# Glutamate-rich protein grpB from Bacillaceae: a binder changed step by step

The target was glutamate-rich protein grpB from Bacillaceae.

Target sequence: MHIYIYNSDEWRNNILFRDFLISHEWARKEYRELKERLAITYAFDRVSYTKAKAPFIRKILELARIQ

Starting binder design: SILKFLIELLKDIMNKVTIEIGDEKLQKEFDPLIDPLKNIDKDGKDDDDFAKKLKEVLTKIDKILKRQKDKNTKIFKKLMRLMKLLLDELN

This is the structural model for those sequences.
Amino acid sequence: MHIYIYNSDEWRNNILFRDFLISHEWARKEYRELKERLAITYAFDRVSYTKAKAPFIRKILELARIQ
Amino acid sequence: SILKFLIELLKDIMNKVTIEIGDEKLQKEFDPLIDPLKNIDKDGKDDDDFAKKLKEVLTKIDKILKRQKDKNTKIFKKLMRLMKLLLDELN
């Protein structure tokens, strides 16, 4: 059984990130390229892979909030 | 790119200054900075000359903002945050 833990800040940030990528092709391209590089670097370490994406995600959220 | 996005947003905010703030003296200080931003975007994106020219314009904007007495308006807060993001991206 999966229990979904409510976290309104995380949920809002996920939507904001996705909406920004939907609206900005350059951001989608950069995210795709980042994920490709990180998949090579962290092929056997999903935790590090996830953590290495965080700086890009934070940057996109900053852009979305200032817009 | 991130820089292109931020530069376009900066130009948009500077053009809105007259509408939201209504400060003619501030508008006269900002107006001469808009054309240099357009030329930077067109001429030398992502090279050393590009970064230098952008920092020069941002330095002028920062000096103008520091002279303002009332920095609590919405547009000043947005502009100050945008300046931080631009400087972080250049460093």

Every structure and every effect on binding described here came from a prediction model and is best read as a reasonable guess, not a measured result.

## 1. L9F + N39T + D88E

Mutant L9F + N39T + D88E was a poorer predicted binder than the baseline, here the starting design. Leu9, in the binder's first helix, had rested against the target's Ile66. Phe9 kept that contact and added the target's Gln67, but binder residues Leu6 and Leu82 lost their contacts with Leu63 and Ile66. Positions 39 and 88 touched nothing steadily before or after. The bulkier aromatic ring may have disturbed its neighbors, though three substitutions came together and none could be blamed alone. The baseline stayed as it was.

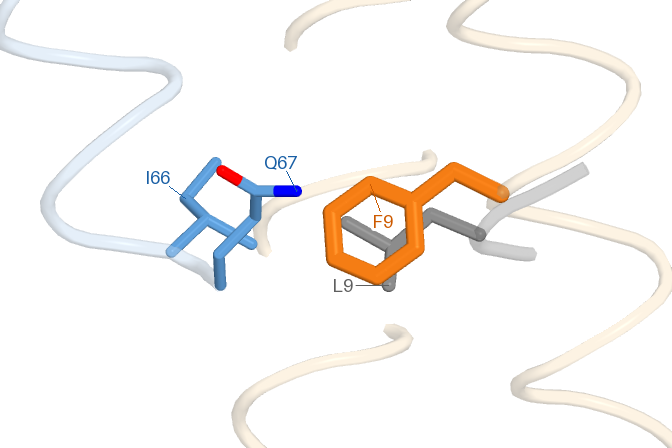
L9F beside the target's Ile66 and Gln67, with the old side chain in gray, the new one in orange and the target in blue. In every panel, a dashed line is a polar contact in that particular model; only those that persist from model to model count as bonds in the text.

## 2. L6M

With the single substitution L6M, the design became a better predicted binder, and Met6 was carried forward into the baseline. Residue 6 sits in the first helix, and both Leu6 and Met6 lay against the target's Leu63. Elsewhere, the backbone of binder Ile2 gained a hydrogen bond to Glu30, and the side chain of binder Lys78 gained one to the backbone of Ile66, while Phe5 let go of Gln67. Methionine is nonpolar like leucine but more flexible, which probably let it keep the greasy contact while the surroundings settled.

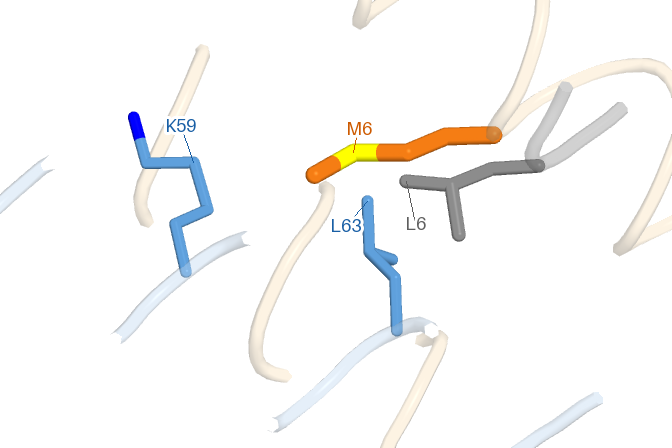
L6M beside the target's Lys59 and Leu63.

## 3. I2Y + K78V

Mutant I2Y + K78V was a much poorer predicted binder. In the baseline, Ile2, near the start of the first helix, touched the target's Trp26, Lys59 and Leu63. Lys78, in the fourth helix, lay along Ile66 and hydrogen-bonded through its side chain to the backbone of Ile66 and Gln67. The model could not place the mutant reliably, so its new contacts could not be read. Valine cannot form the side-chain hydrogen bonds that lysine made, which may have contributed, but the two substitutions were not separated. Neither was kept.

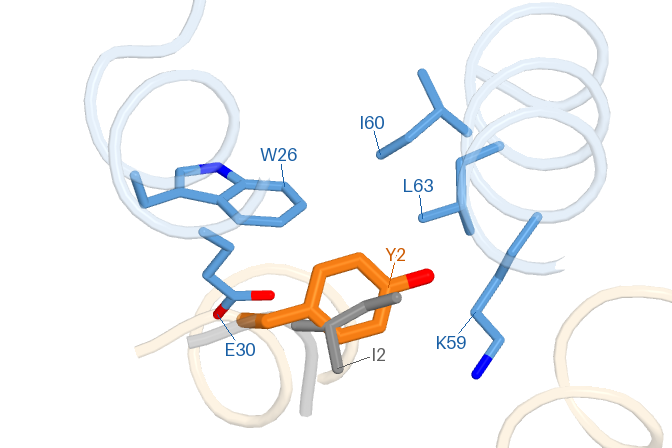
I2Y, laid onto the earlier design's pose, near the target's Trp26, Glu30, Lys59, Ile60 and Leu63.

## 4. F5N + L9F

Mutant F5N + L9F was also a much poorer predicted binder than the baseline. Phe5, in the first helix, had been in contact with four target residues: Phe20, His24, Trp26 and Leu63. Leu9, one turn further on, had touched Ile66 and Gln67. No trustworthy placement emerged for the mutant. Asparagine is small and polar, so it was probably a weak substitute for phenylalanine in such nonpolar company, but this pair could not show how much each substitution cost. The baseline was unchanged.

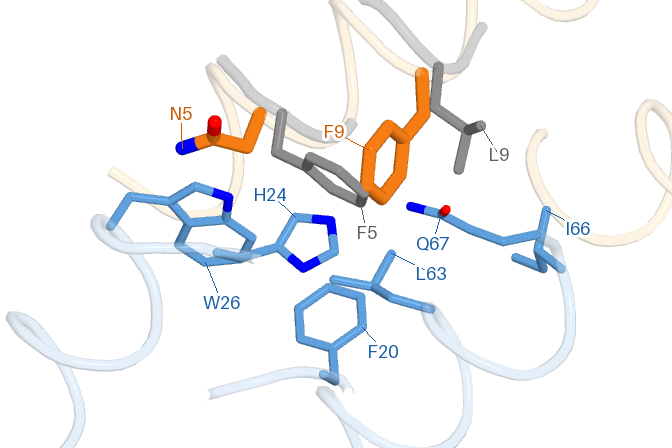
F5N + L9F near the target's Phe20, His24, Trp26, Leu63, Ile66 and Gln67.

## 5. F5N

On its own, F5N gave a much poorer predicted binder, so the loss belonged to this one substitution. Asn5 still touched the target's Trp26, but the contacts with Phe20, His24 and Leu63 were gone. The backbone hydrogen bond to Glu30 passed from binder Ile2 to its neighbor Ser1. The likely reason is that a short polar side chain could not replace the broad nonpolar surface of phenylalanine. Phe5 stayed in the baseline.

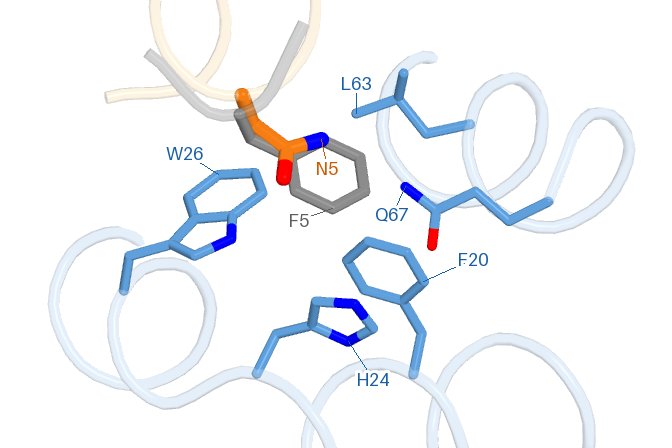
F5N near the target's Phe20, His24, Trp26, Leu63 and Gln67.

## 6. F5N + D88E

Adding D88E did not rescue the change at position 5: F5N + D88E was again a much poorer predicted binder than the baseline. Asn5 kept only Trp26 of the four target residues Phe5 had touched. Residue 88, in the fourth helix, had no steady target contact as either aspartate or glutamate, and both carry a negative charge. Binder Leu85 gained a contact with Ile66, which evidently did not make up for the loss. Neither substitution was kept.

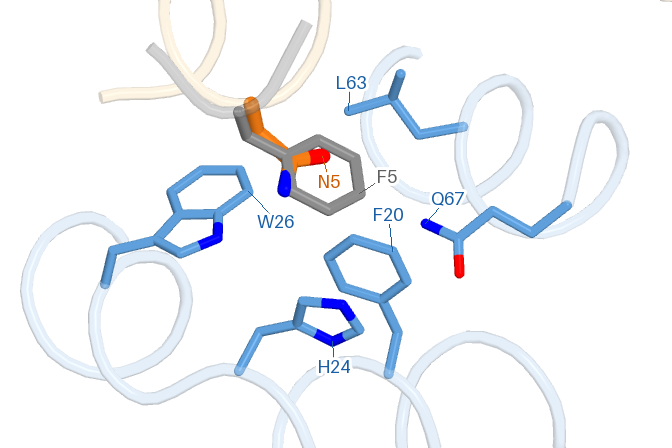
F5N near the target's Phe20, His24, Trp26, Leu63 and Gln67.

## 7. F5L + K78E + R81V

Mutant F5L + K78E + R81V was a much poorer predicted binder. The baseline's Phe5 reached Phe20, His24, Trp26 and Leu63, while Lys78 and Arg81, both in the fourth helix, lay against the target's Ile66. The mutant had no dependable predicted placement, so there were no new contacts to compare. Leucine is nonpolar but lacks an aromatic ring, and K78E reversed a charge; either could have mattered, and the trial could not say which. The baseline did not change.

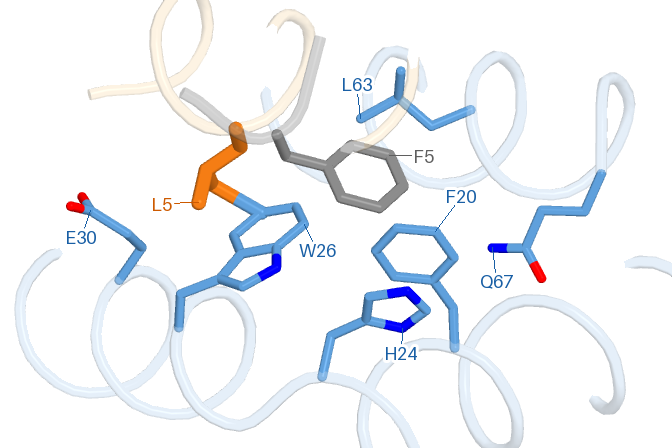
F5L near the target's Phe20, His24, Trp26, Glu30, Leu63 and Gln67.

## 8. I2V + L9F

Mutant I2V + L9F was a poorer predicted binder than the baseline, though not drastically so. Val2 held on to the target's Trp26 and Lys59, and its backbone still hydrogen-bonded to Glu30, but it lost Leu63. Phe9 touched the same two residues as Leu9, Ile66 and Gln67. Valine is smaller than isoleucine, which probably explains the lost contact, although the poorer result could not be assigned to either substitution. Both were dropped.

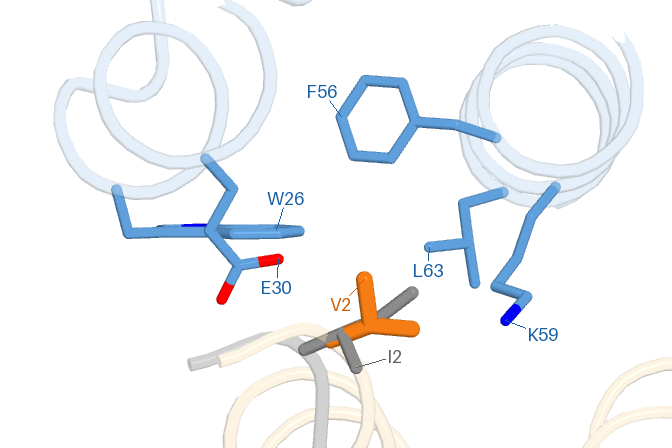
I2V near the target's Trp26, Glu30, Phe56, Lys59 and Leu63.

## 9. F5Q

The single substitution F5Q made a much poorer predicted binder. Gln5 touched the target's Trp26 but no longer Phe20, His24 or Leu63, and binder Lys78 lost its hydrogen bond to the backbone of Ile66. Glutamine is longer than asparagine yet just as polar, which suggests that polarity, and not only short length, was a problem here. Phe5 remained in the baseline.

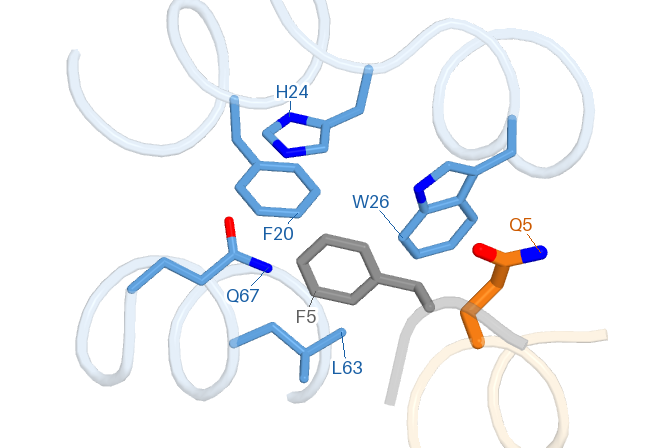
F5Q near the target's Phe20, His24, Trp26, Leu63 and Gln67.

## 10. D88E

Tested alone, D88E was neither a better nor a poorer predicted binder: it was about level with the baseline. Neither Asp88 nor Glu88 had a steady target contact. The substitution kept the negative charge and lengthened the side chain slightly, so a small effect was unsurprising. It was not carried forward.

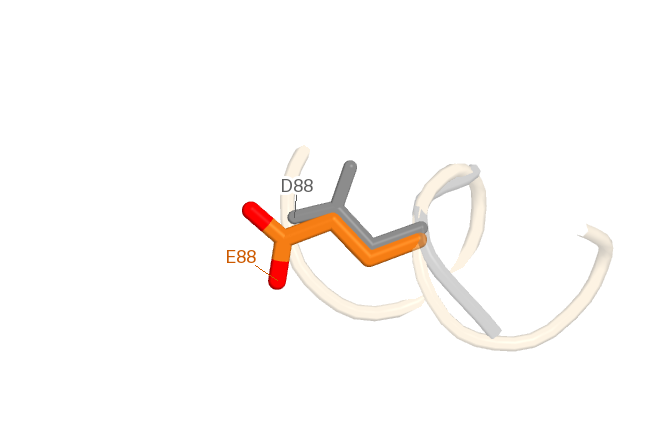
D88E in the binder's fourth helix, with no target residue close enough to be drawn.

## 11. I2M + F5N + G44W

Mutant I2M + F5N + G44W was a poorer predicted binder. Met2 touched the target's Trp26 and Lys59 as Ile2 had, exchanged Leu63 for Phe56, and kept the backbone hydrogen bond to Glu30. Asn5 was again left with Trp26 alone. Residue 44, in a loop, had no steady target contact as glycine or tryptophan. The loss of nonpolar contact at position 5 probably weighed most, since F5N alone had been costly. All three substitutions were set aside.

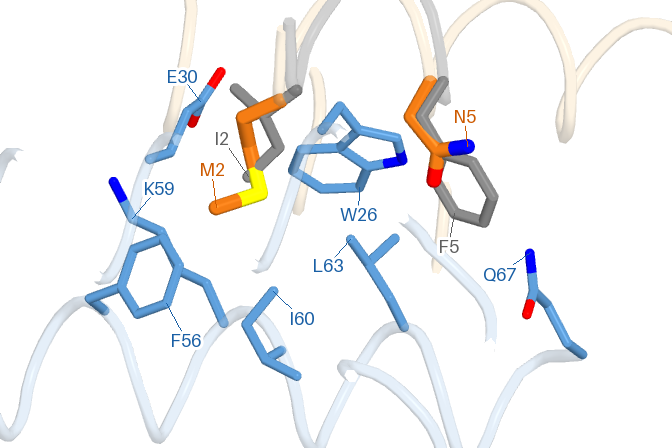
I2M + F5N near the target's Trp26, Glu30, Phe56, Lys59, Ile60, Leu63 and Gln67.

## 12. I2E + I13S + E89Q

Mutant I2E + I13S + E89Q was a poorer predicted binder than the baseline. Glu2 formed a salt bridge with the target's Lys59 but sat close to Glu30, which carries the same charge, and lost Leu63. Ile13 had only grazed Ile66, and Ser13 did not reach it. In the fourth helix, Gln89 gave up the salt bridge Glu89 had made with Lys59. Repulsion between Glu2 and Glu30 may have hurt, but the three effects could not be separated. The baseline stood.

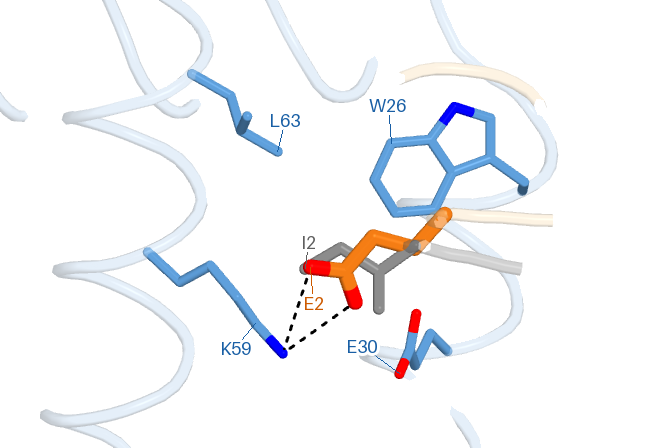
I2E near the target's Trp26, Glu30, Lys59 and Leu63.

## 13. F5N + K11R + T73S

Mutant F5N + K11R + T73S was a much poorer predicted binder. Asn5 once more kept Trp26 and lost Phe20, His24 and Leu63. Residues 11 and 73, in the first and fourth helices, had no steady target contact before or after, and both substitutions were chemically mild. F5N was therefore the likeliest cause, in line with its effect alone. Nothing was carried forward.

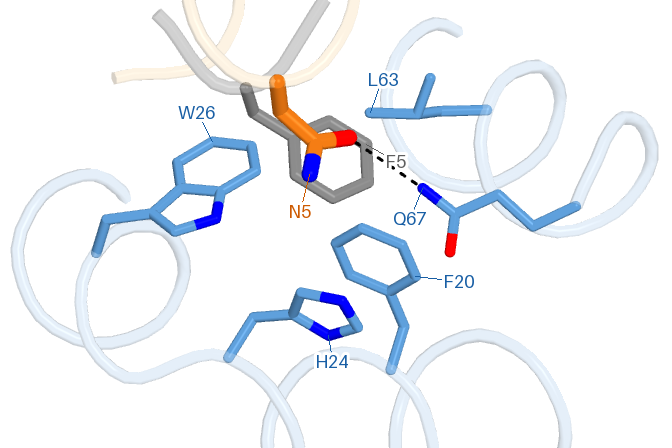
F5N near the target's Phe20, His24, Trp26, Leu63 and Gln67.

## 14. I2M + M83L + D88E

Mutant I2M + M83L + D88E was a better predicted binder, and all three substitutions joined the baseline. Met2 touched the target's Trp26, Phe56 and Lys59, giving up Leu63 but keeping its backbone hydrogen bond to Glu30. Residues 83 and 88, in the fourth helix, had no steady target contact in either form. Methionine's long nonpolar side chain may have helped by reaching Phe56. D88E alone had changed little, but I2M and M83L were not tested apart.

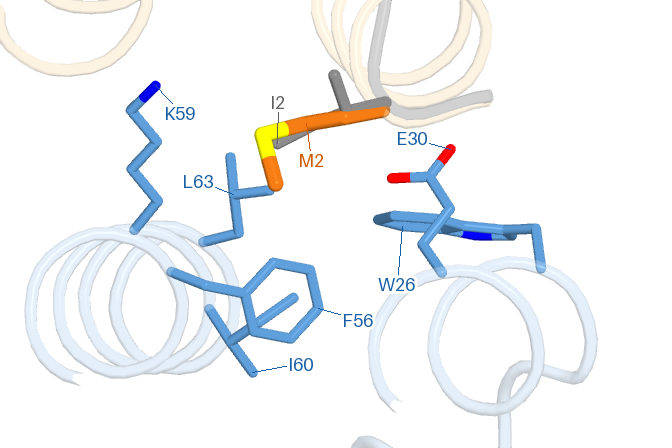
I2M near the target's Trp26, Glu30, Phe56, Lys59, Ile60 and Leu63.

## 15. L9F

By itself, L9F made a poorer predicted binder than the new baseline. Leu9 and Phe9 touched the same target residues, Ile66 and Gln67, so the contacts did not explain the loss. Phenylalanine's larger, more rigid side chain may have fitted less well. Leu9 was retained.

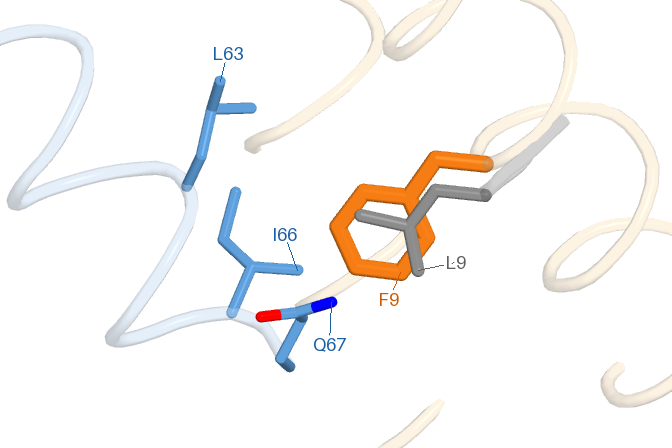
L9F near the target's Leu63, Ile66 and Gln67.

## 16. M80R + R81V

Mutant M80R + R81V was a better predicted binder and became the baseline. In the fourth helix, Arg81 had formed a salt bridge with the target's Glu62 and touched Ile66; Val81 kept only Ile66. Residue 80 had no steady target contact in either form. Binder Leu85 gained Leu63, and Glu88 gained a salt bridge with Arg58, while Lys78 lost its hydrogen bond to the backbone of Ile66. Nonpolar valine probably suited Ile66, but the two substitutions were not separated.

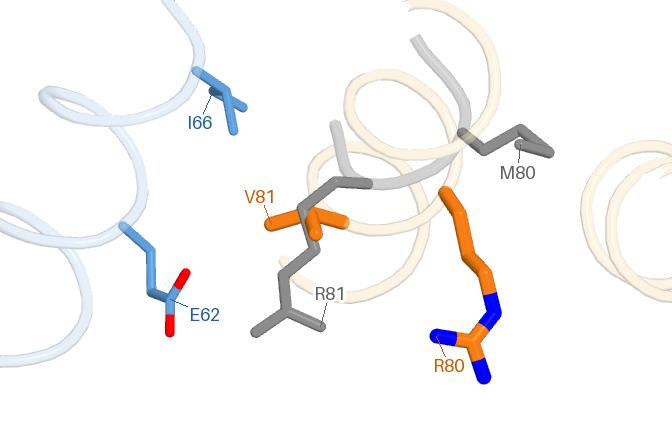
M80R + R81V near the target's Glu62 and Ile66.

## 17. M2Q + K78Y

Mutant M2Q + K78Y was a much poorer predicted binder. Met2 had touched Trp26, Phe56 and Lys59, and Lys78 had lain against Ile66. The model gave no reliable placement for the mutant. Polar glutamine was probably a poor match for the aromatic residues near position 2, but K78Y may have contributed too. The baseline was kept.

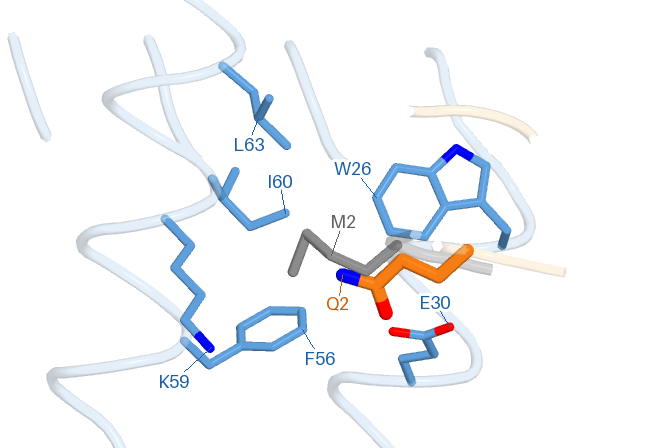
M2Q, laid onto the earlier design's pose, near the target's Trp26, Glu30, Phe56, Lys59, Ile60 and Leu63.

## 18. F5Q + K78R

Mutant F5Q + K78R was a much poorer predicted binder than the baseline. Gln5 hydrogen-bonded to the target's Trp26 but lost Phe20, His24 and Leu63. Arg78 still touched Ile66 and added side-chain hydrogen bonds to the backbone of Ile66 and Gln67. These polar gains apparently did not repay the nonpolar contact lost at position 5. Neither substitution was kept.

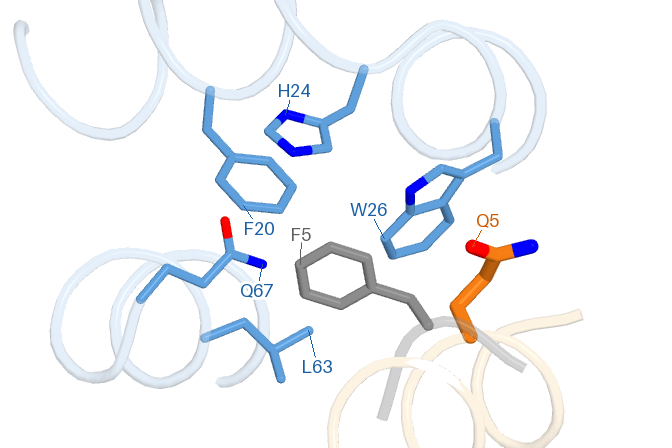
F5Q near the target's Phe20, His24, Trp26, Leu63 and Gln67.

## The final design

The best design overall was the baseline left standing after M80R + R81V. It carried I2M, L6M, M80R, R81V, M83L and D88E, and was a much better predicted binder than the starting design.

Final design: SMLKFMIELLKDIMNKVTIEIGDEKLQKEFDPLIDPLKNIDKDGKDDDDFAKKLKEVLTKIDKILKRQKDKNTKIFKKLRVLLKLLLEELN

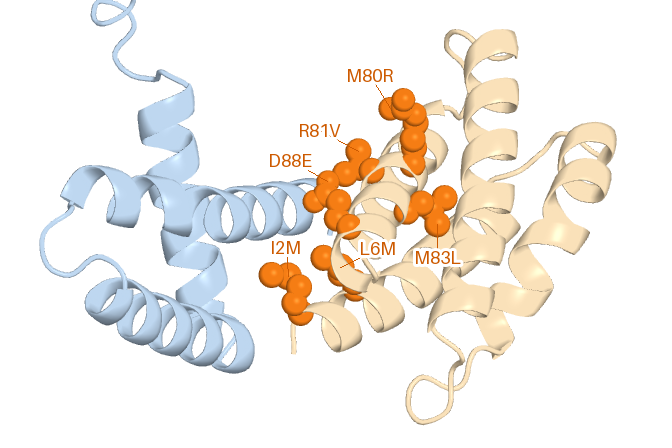
The whole final complex, with the target in pale blue, the binder in pale orange and the side chains that differ from the start as orange spheres.

## What this target wants from a binder

The predictions favored a nonpolar first helix set against the target's Trp26, Leu63 and Ile66. Position 5 was the clearest case: it wanted phenylalanine, which touched Phe20, His24, Trp26 and Leu63. Asparagine and glutamine were each costly alone, and leucine appeared only in a poorer triple mutant. Position 6 favored methionine over leucine, and position 9 favored leucine over phenylalanine.

Position 2 seemed to want a long nonpolar side chain. Methionine was part of a better mutant, while tyrosine, valine, glutamate and glutamine appeared only in poorer ones, always alongside other substitutions, so this lesson is less certain.

In the fourth helix, valine at position 81 came with a gain, though only together with M80R; an earlier mutant with R81V, F5L and K78E had fared badly. Leu82 and Leu85 added nonpolar contacts and were never varied. Glu88 and Glu89 faced the positively charged Arg58 and Lys59, which favors keeping negative charge there, although E89Q was never tested alone. Lysine at position 78 is the cautious choice, since every mutant that replaced it was much poorer, but never by that substitution alone.

Above all, the predictions advise against polar side chains at position 5, and more tentatively against polar or negatively charged ones at position 2, near Glu30.